Swaps in a minibinder against primosomal replication protein N

The target was primosomal replication protein N from Chitinimonas: MNARNQVVVTGRLLDVEPLRYTPAGIPALEFRLVHDSSQPEAGVSRQVQCEIACVCLGDKAKTLAVLGTDVEIVVKGFLAARNQRYKHSLVLHISDWKRVQLPST

The starting design was an 86-residue minibinder: SNIYTMSVEEVEAILEAYRRTGDIRFLELGLVTLAVRLWRARNVEFEADFSGAPDAEFLRAEAEVNQFRALWNEFMRLYREAKARQ

Folding the sequences together gives this model.
């Protein structure tokens, strides 16, 4: 269809802002996602720690807002510029999310 | 000022009142105020960006969002700490 732009990442909710509504009346939730993992890179194991600026729009934002902080989720979404002026400043737009559950044995 | 127009400085005064008294009701007032103010600030920033406002106008809007967001995060941190002690 078009160029690919999809990110899947696991993280913990941090700095969740109050649920708001855009001028068009769409629910919006701003938050940061704290990510920690170990990734193979160039033959060595690299510890990856980062915080990702996220926004979720629509009904999924409402259900996400109920979770609160310190909840671990897997998100799927796309990267976009935060605004037209700072195109290198990225925000992950959340298309879908799922709560991470402990493995069932 | 009221919760719709309260300045950054006025919200900082609420924080100082909490620090002085330990009265959690100041944190609750601040959080209610910040929910409204951050919401308004983000919409102003969006409109400035969307309309192609002059850079000075956009930067002022962005700065205001950053200020209210920082205060929101600080009030939330303090609120969670206060509730954990109850």
């Amino acid at each position: 269809m078009n160029a690919r732009n999809q990110v899947v990442v696991t993280g913990r909710l941090l700095d969740v802002e109050p649920l708001r509504y855009t001028p068009a009346g769409i629910p919006a939730l701003e938050f940061r996602l704290v990510h920690d993992s170990s990734q193979p890179e160039a033959g060595v194991s690299r510890q990856v720690q980062c915080e990702i600026a996220c926004v979720c729009l629509g009904d999924k934002a409402k259900t996400l807002a109920v979770l609160g902080t310190d909840v671990e989720i897997v998100v799927k979404g796309f990267l976009a510029a935060r605004n037209q002026r700072y195109k290198h400043s990225l925000v992950l737009h959340i298309s879908d999310w799922k709560r991470v559950q402990l493995p069932s044995t | 000022s009221n919760i719709y127009t309260m300045s950054v400085e006025e919200v900082e005064a609420i924080l100082e009142a909490y620090r002085r008294t330990g009265d959690i009701r100041f944190l609750e007032l601040g959080l209610v105020t910040l929910a409204v103010r951050l919401w308004r600030a983000r919409n102003v920033e969006f409109e400035a960006d969307f309309s192609g406002a002059p850079d000075a106008e956009f930067l002022r809007a962005e700065a205001e969002v950053n200020q209210f967001r920082a205060l929101w995060n600080e009030f939330m941190r303090l609120y969670r700490e206060a509730k954990a002690r109850q």

The site had two main parts. One ran along target residues Asp15 to Pro23, with Glu30 nearby, and the other was the target loop from Arg82 to Tyr86. The binder faced both with helices 2 and 3. All structures and binding effects described here were computed, not observed. Each variant was built on and compared with the best design so far, called the reference.

The variant p.Arg42Ala + p.Phe50Tyr changed helix 2, where Arg42 formed salt bridges with target Glu17 and Glu30, and Phe50 grazed target Gln84. Predicted affinity decreased. Ala42 only packed against target Arg20, and Tyr50 stayed marginal. The lost bridges were the likelier cause, although binder Arg69 took up both glutamates.

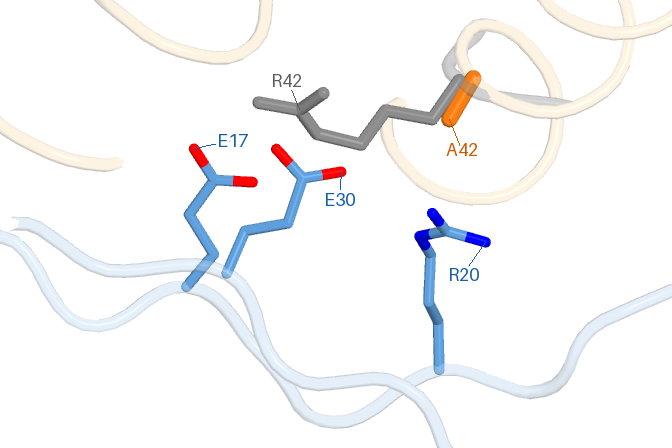
The swap p.Arg42Ala, with the old side chain gray, the new one orange and target Glu17, Arg20 and Glu30 blue. The close-ups each come from a single predicted structure, whose polar contacts are dashed; the text counts only contacts that most of the models share.

In p.Thr33Ile + p.Asn73Leu, the helix 2 threonine had lacked a steady target contact, while the helix 3 asparagine had rested on target Asp15. The pair gave a predicted gain and became the reference. Both new residues sat much as before, but binder Arg69 now bridged to target Asp15 and Glu17. Either swap may have steadied the helices, since both raise helical propensity.

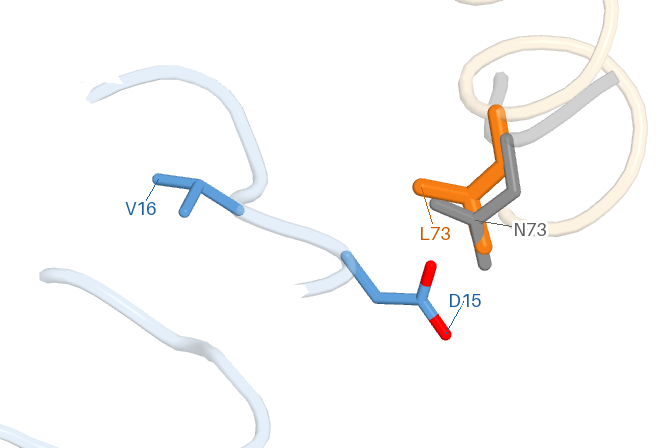
The swap p.Asn73Leu beside target Asp15 and Val16.

The swap p.Leu38Asn replaced a helix 2 leucine lying against target Glu17. Computed binding was about unchanged. Asn38 hydrogen-bonded to that glutamate and touched target Pro18, apparently an even trade.

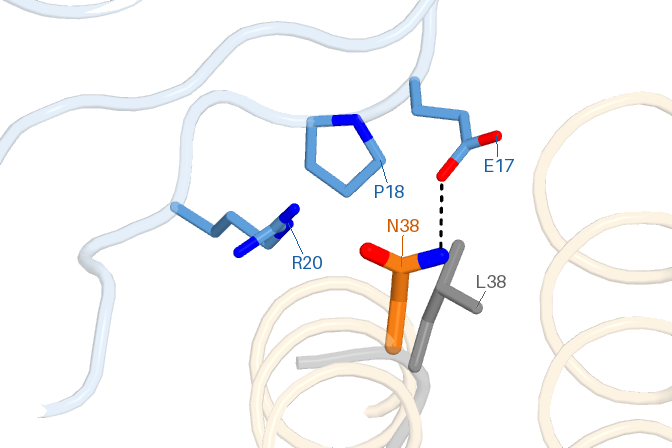
The swap p.Leu38Asn with target Glu17, Pro18 and Arg20.

With p.Leu38Ser, the same leucine on target Glu17 gave way to a smaller residue. The predicted loss was large. Ser38 touched target Pro18 but not Glu17, suggesting that this position needed enough length to reach the glutamate.

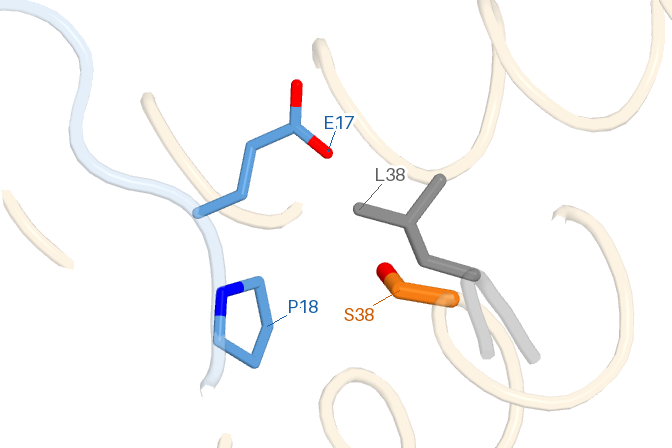
The swap p.Leu38Ser near target Glu17 and Pro18.

The variant p.Arg42His + p.Ala53Glu altered the arginine bridging target Glu17 and Glu30, and a loop alanine whose backbone bonded to target Arg85. It was expected to be a much weaker binder. No reliable pose emerged, so its contacts were unknown. Histidine is shorter and mostly neutral, and may have failed to hold the acids, but either swap could have been responsible.

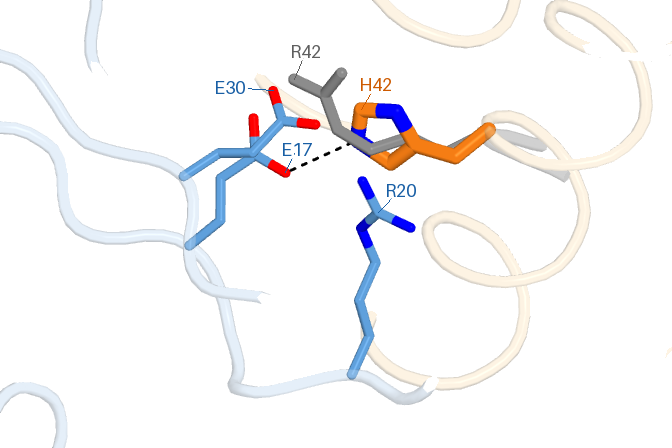
The swap p.Arg42His with target Glu17, Arg20 and Glu30.

On helix 3, p.Leu59Phe + p.Arg80Lys replaced residues that brushed target Tyr86 and Thr69, respectively. Predicted affinity held level. Lys80 hydrogen-bonded to the threonine, and Phe59 packed against the tyrosine as binder Phe58 left it, perhaps cancelling any benefit.

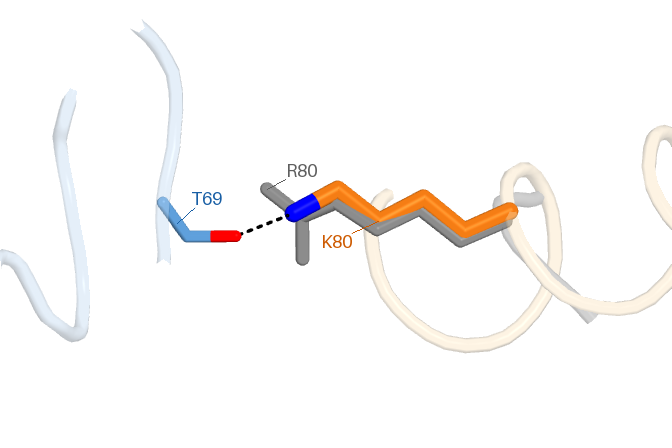
The swap p.Arg80Lys beside target Thr69.

The variant p.Asp49Asn + p.Asp55Glu changed two acids, on helices 2 and 3, that paired with target Arg85. Asp49 also contacted target Asn83 and Gln84. Computed binding went down. Asn49 kept only the Asn83 contact, and Glu55 bonded to target Tyr86 instead. Both salt bridges were gone, so charge and length may each have mattered.

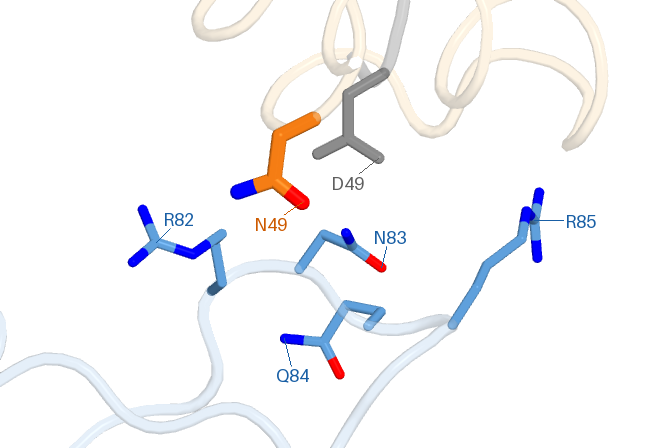
The swap p.Asp49Asn against target Arg82, Asn83, Gln84 and Arg85.

The swap p.Arg80Val shortened the side chain that skimmed target Thr69. It was predicted to make little difference. Val80 had no lasting target contact, consistent with a peripheral position.

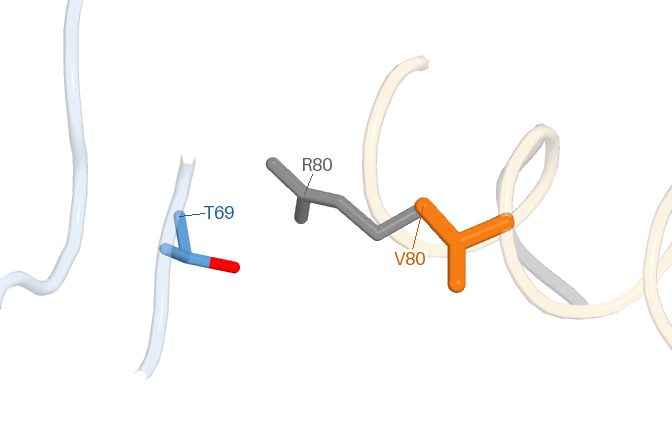
The swap p.Arg80Val near target Thr69.

In p.Ala48Tyr, the old helix 2 residue had reached target Arg85 through a backbone hydrogen bond. Computed binding stayed about the same. Tyr48 kept that bond, which presumably depended little on the side chain.

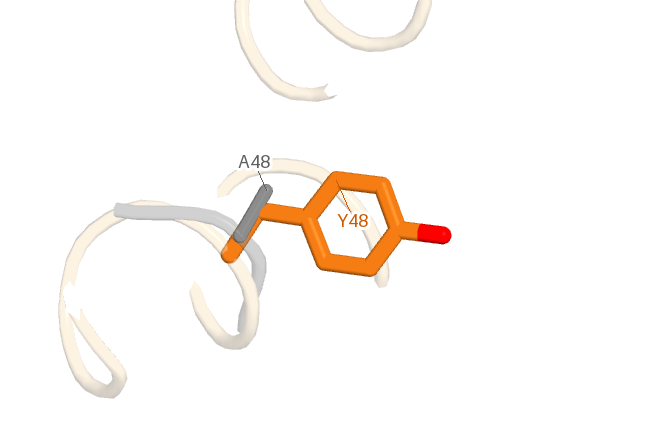
The swap p.Ala48Tyr, with no target residue near enough to draw.

The variant p.Ala35Asn + p.Trp72Tyr changed two residues against target Pro18, one from each helix. Trp72 also lay on target Glu17 and bonded to the backbone of target Val16. The pair was predicted to impair binding. Both new residues still met Pro18, but Tyr72 lost the other two contacts. The missing indole was a plausible cause, though neither swap was tested alone.

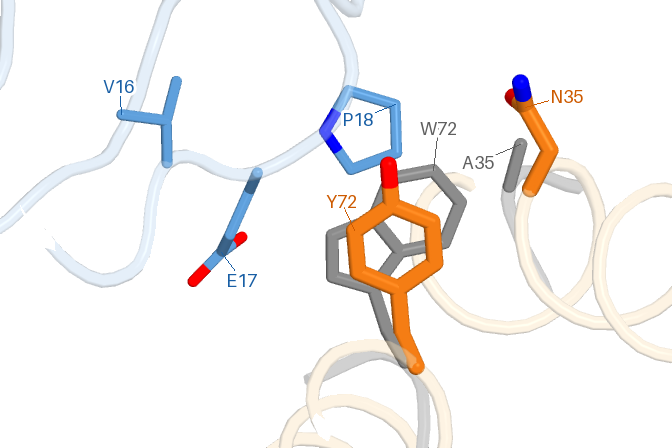
The swaps p.Trp72Tyr and p.Ala35Asn around target Val16, Glu17 and Pro18.

The swap p.Phe50Leu removed a ring in glancing contact with target Gln84. Predicted affinity hardly moved. Leu50 was equally marginal, and despite some shifts elsewhere the ring seemed dispensable.

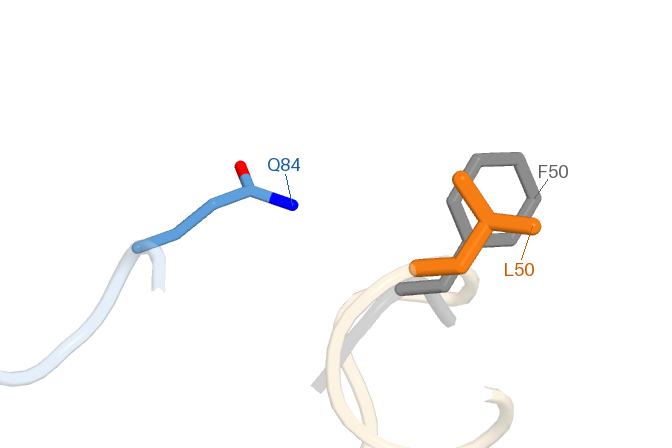
The swap p.Phe50Leu beside target Gln84.

On helix 3, p.Phe58Tyr + p.Glu62Lys altered a ring nestled against target Asn83, Arg85 and Tyr86, and an acid at the edge of that tyrosine. Computed binding fell sharply. Tyr58 hydrogen-bonded to Asn83 and kept the other two contacts, Lys62 found no steady partner, and binder Asp49 lost a backbone bond to target Gln84. The hydroxyl may have disturbed the fit, or the lysine may have been unwelcome near an arginine-bearing loop.

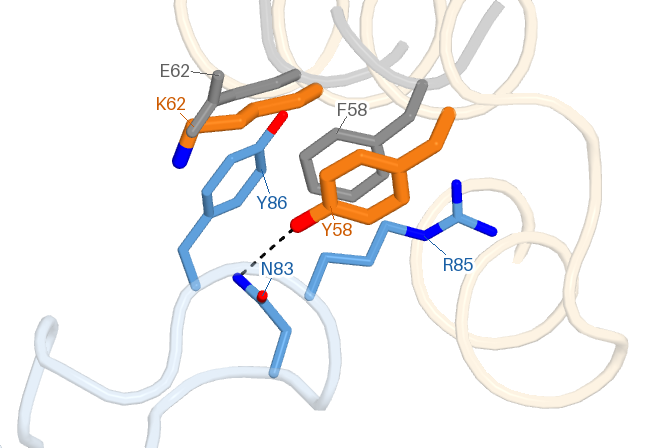
The swaps p.Phe58Tyr and p.Glu62Lys with target Asn83, Arg85 and Tyr86.

The variant p.Ala35Val + p.Phe58Ser enlarged the residue on target Pro18 and removed the ring from against the target loop. It brought a large predicted loss. Val35 still touched the proline, but Ser58 offered only a hydrogen bond to target Arg85, and binder Asp49 loosened from target Gln84. Lost aromatic packing probably mattered most, although the valine could have contributed.

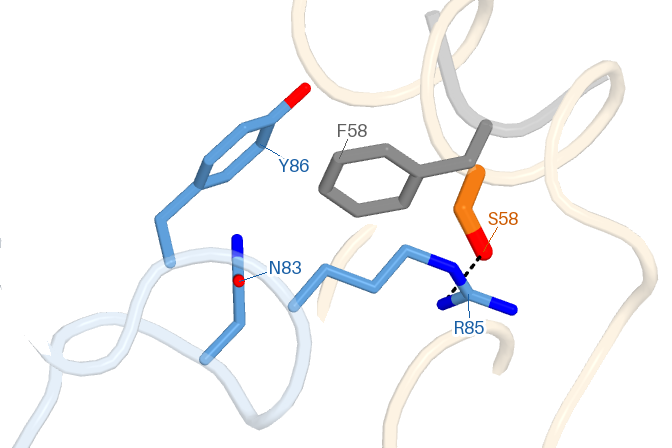
The swap p.Phe58Ser facing target Asn83, Arg85 and Tyr86.

In the binder's loop, p.Pro54Leu replaced a proline that scarcely met target Arg85. The variant was expected to be a weaker binder. Leu54 was no more engaged, while binder Ala48 lost its bond to that arginine and binder Phe58 left target Tyr86. Proline's rigidity may have held these neighbors in place.

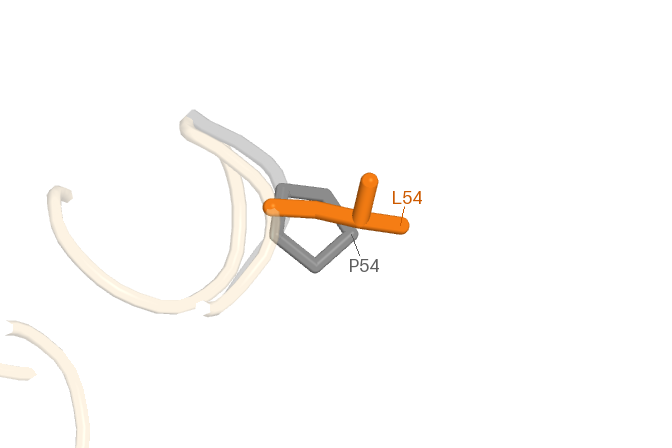
The swap p.Pro54Leu, with no target residue within drawing range.

The swap p.Phe58Trp enlarged the ring lying on target Asn83, Arg85 and Tyr86. Predicted affinity decreased greatly. Trp58 kept only Asn83, and binder Ala48 and Asp49 lost their links to Arg85. The indole was probably too bulky for the space.

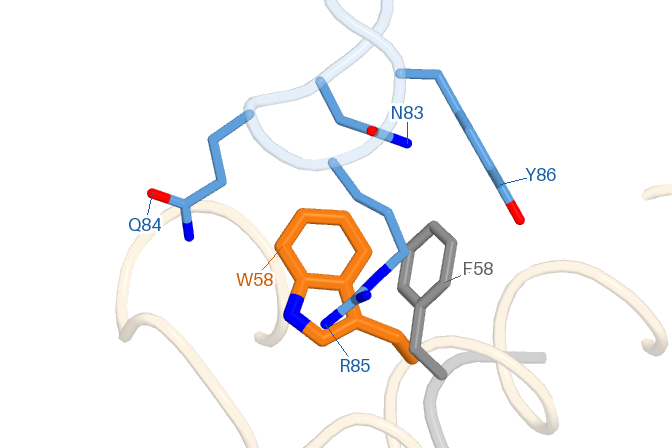
The swap p.Phe58Trp with target Asn83, Gln84, Arg85 and Tyr86.

The variant p.Ala53Glu + p.Arg69His changed the loop alanine bonded to target Arg85 and the helix 3 arginine bridging target Asp15 and Glu17. It was predicted to impair binding severely, and the complex could not be modelled with confidence. Lost salt bridges were one possible reason, but both variants containing Glu53 lacked a reliable pose, so that swap was also suspect.

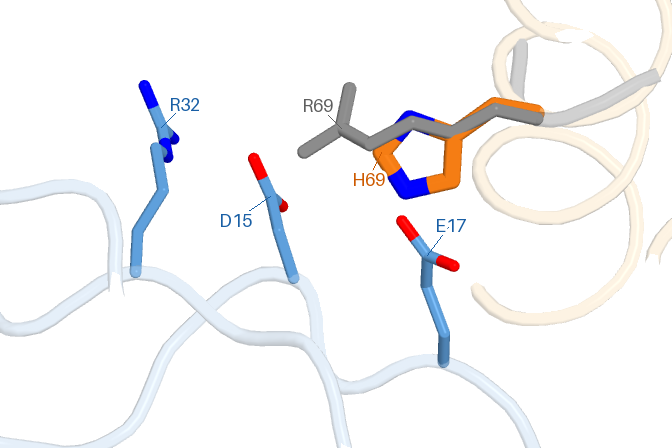
The swap p.Arg69His, laid onto the earlier design's pose, with target Asp15, Glu17 and Arg32.

On helix 2, p.Trp39Glu replaced a tryptophan that leaned on target Arg20 and bonded to the backbone of target Tyr21. Computed binding went up, and this variant became the reference. Glu39 kept both interactions, so the contacts did not explain the gain. A negative charge may have suited the neighboring arginine, though no salt bridge appeared.

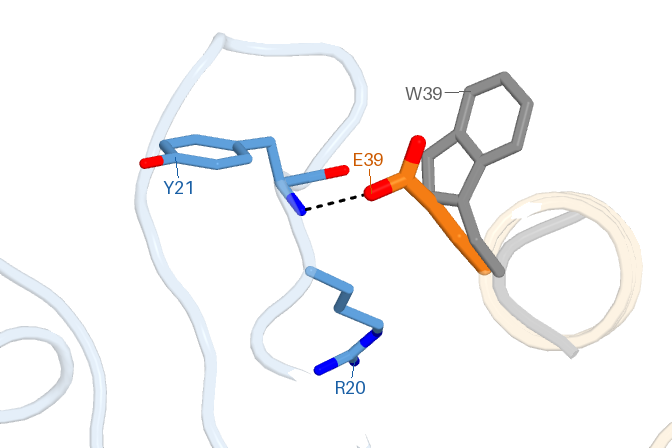
The swap p.Trp39Glu beside target Arg20 and Tyr21.

The best design carried p.Thr33Ile + p.Trp39Glu + p.Asn73Leu. Its interface was confidently modelled, and it was expected to be a much stronger binder than the start.

Its sequence was: SNIYTMSVEEVEAILEAYRRTGDIRFLELGLVILAVRLERARNVEFEADFSGAPDAEFLRAEAEVNQFRALWLEFMRLYREAKARQ

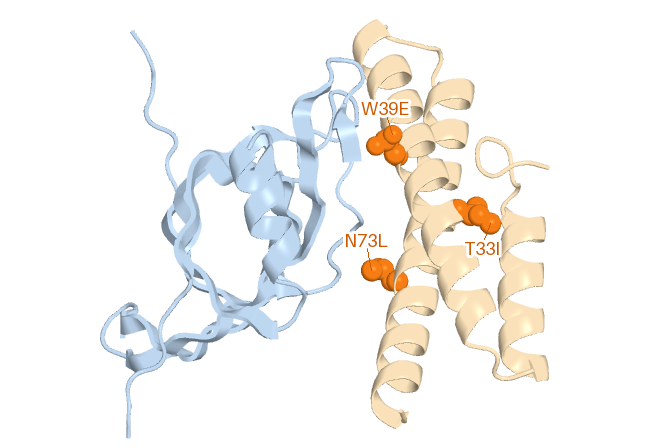
The final complex, with the target pale blue, the binder pale orange and side chains that differ from the start as orange spheres.

The predictions favored a binder that answered the charge of each part of the site. Binder Arg42 and Arg69 covered target Asp15, Glu17 and Glu30, while binder Asp49 and Asp55 held target Arg85, although these binder positions were changed only in paired swaps. Single swaps supported glutamate over tryptophan at binder position 39, leucine or asparagine at 38, and proline at 54. Phenylalanine looked best at 58, where every variant with another residue showed a large predicted loss. Paired swaps also favored keeping binder Trp72 against target Val16 to Pro18, and taking Ile33 together with Leu73. Binder positions 48, 50, 59 and 80 tolerated the swaps tried. The predictions argued against serine at 38, tryptophan at 58, removal of the salt-bridging charges and, less certainly, glutamate at 53.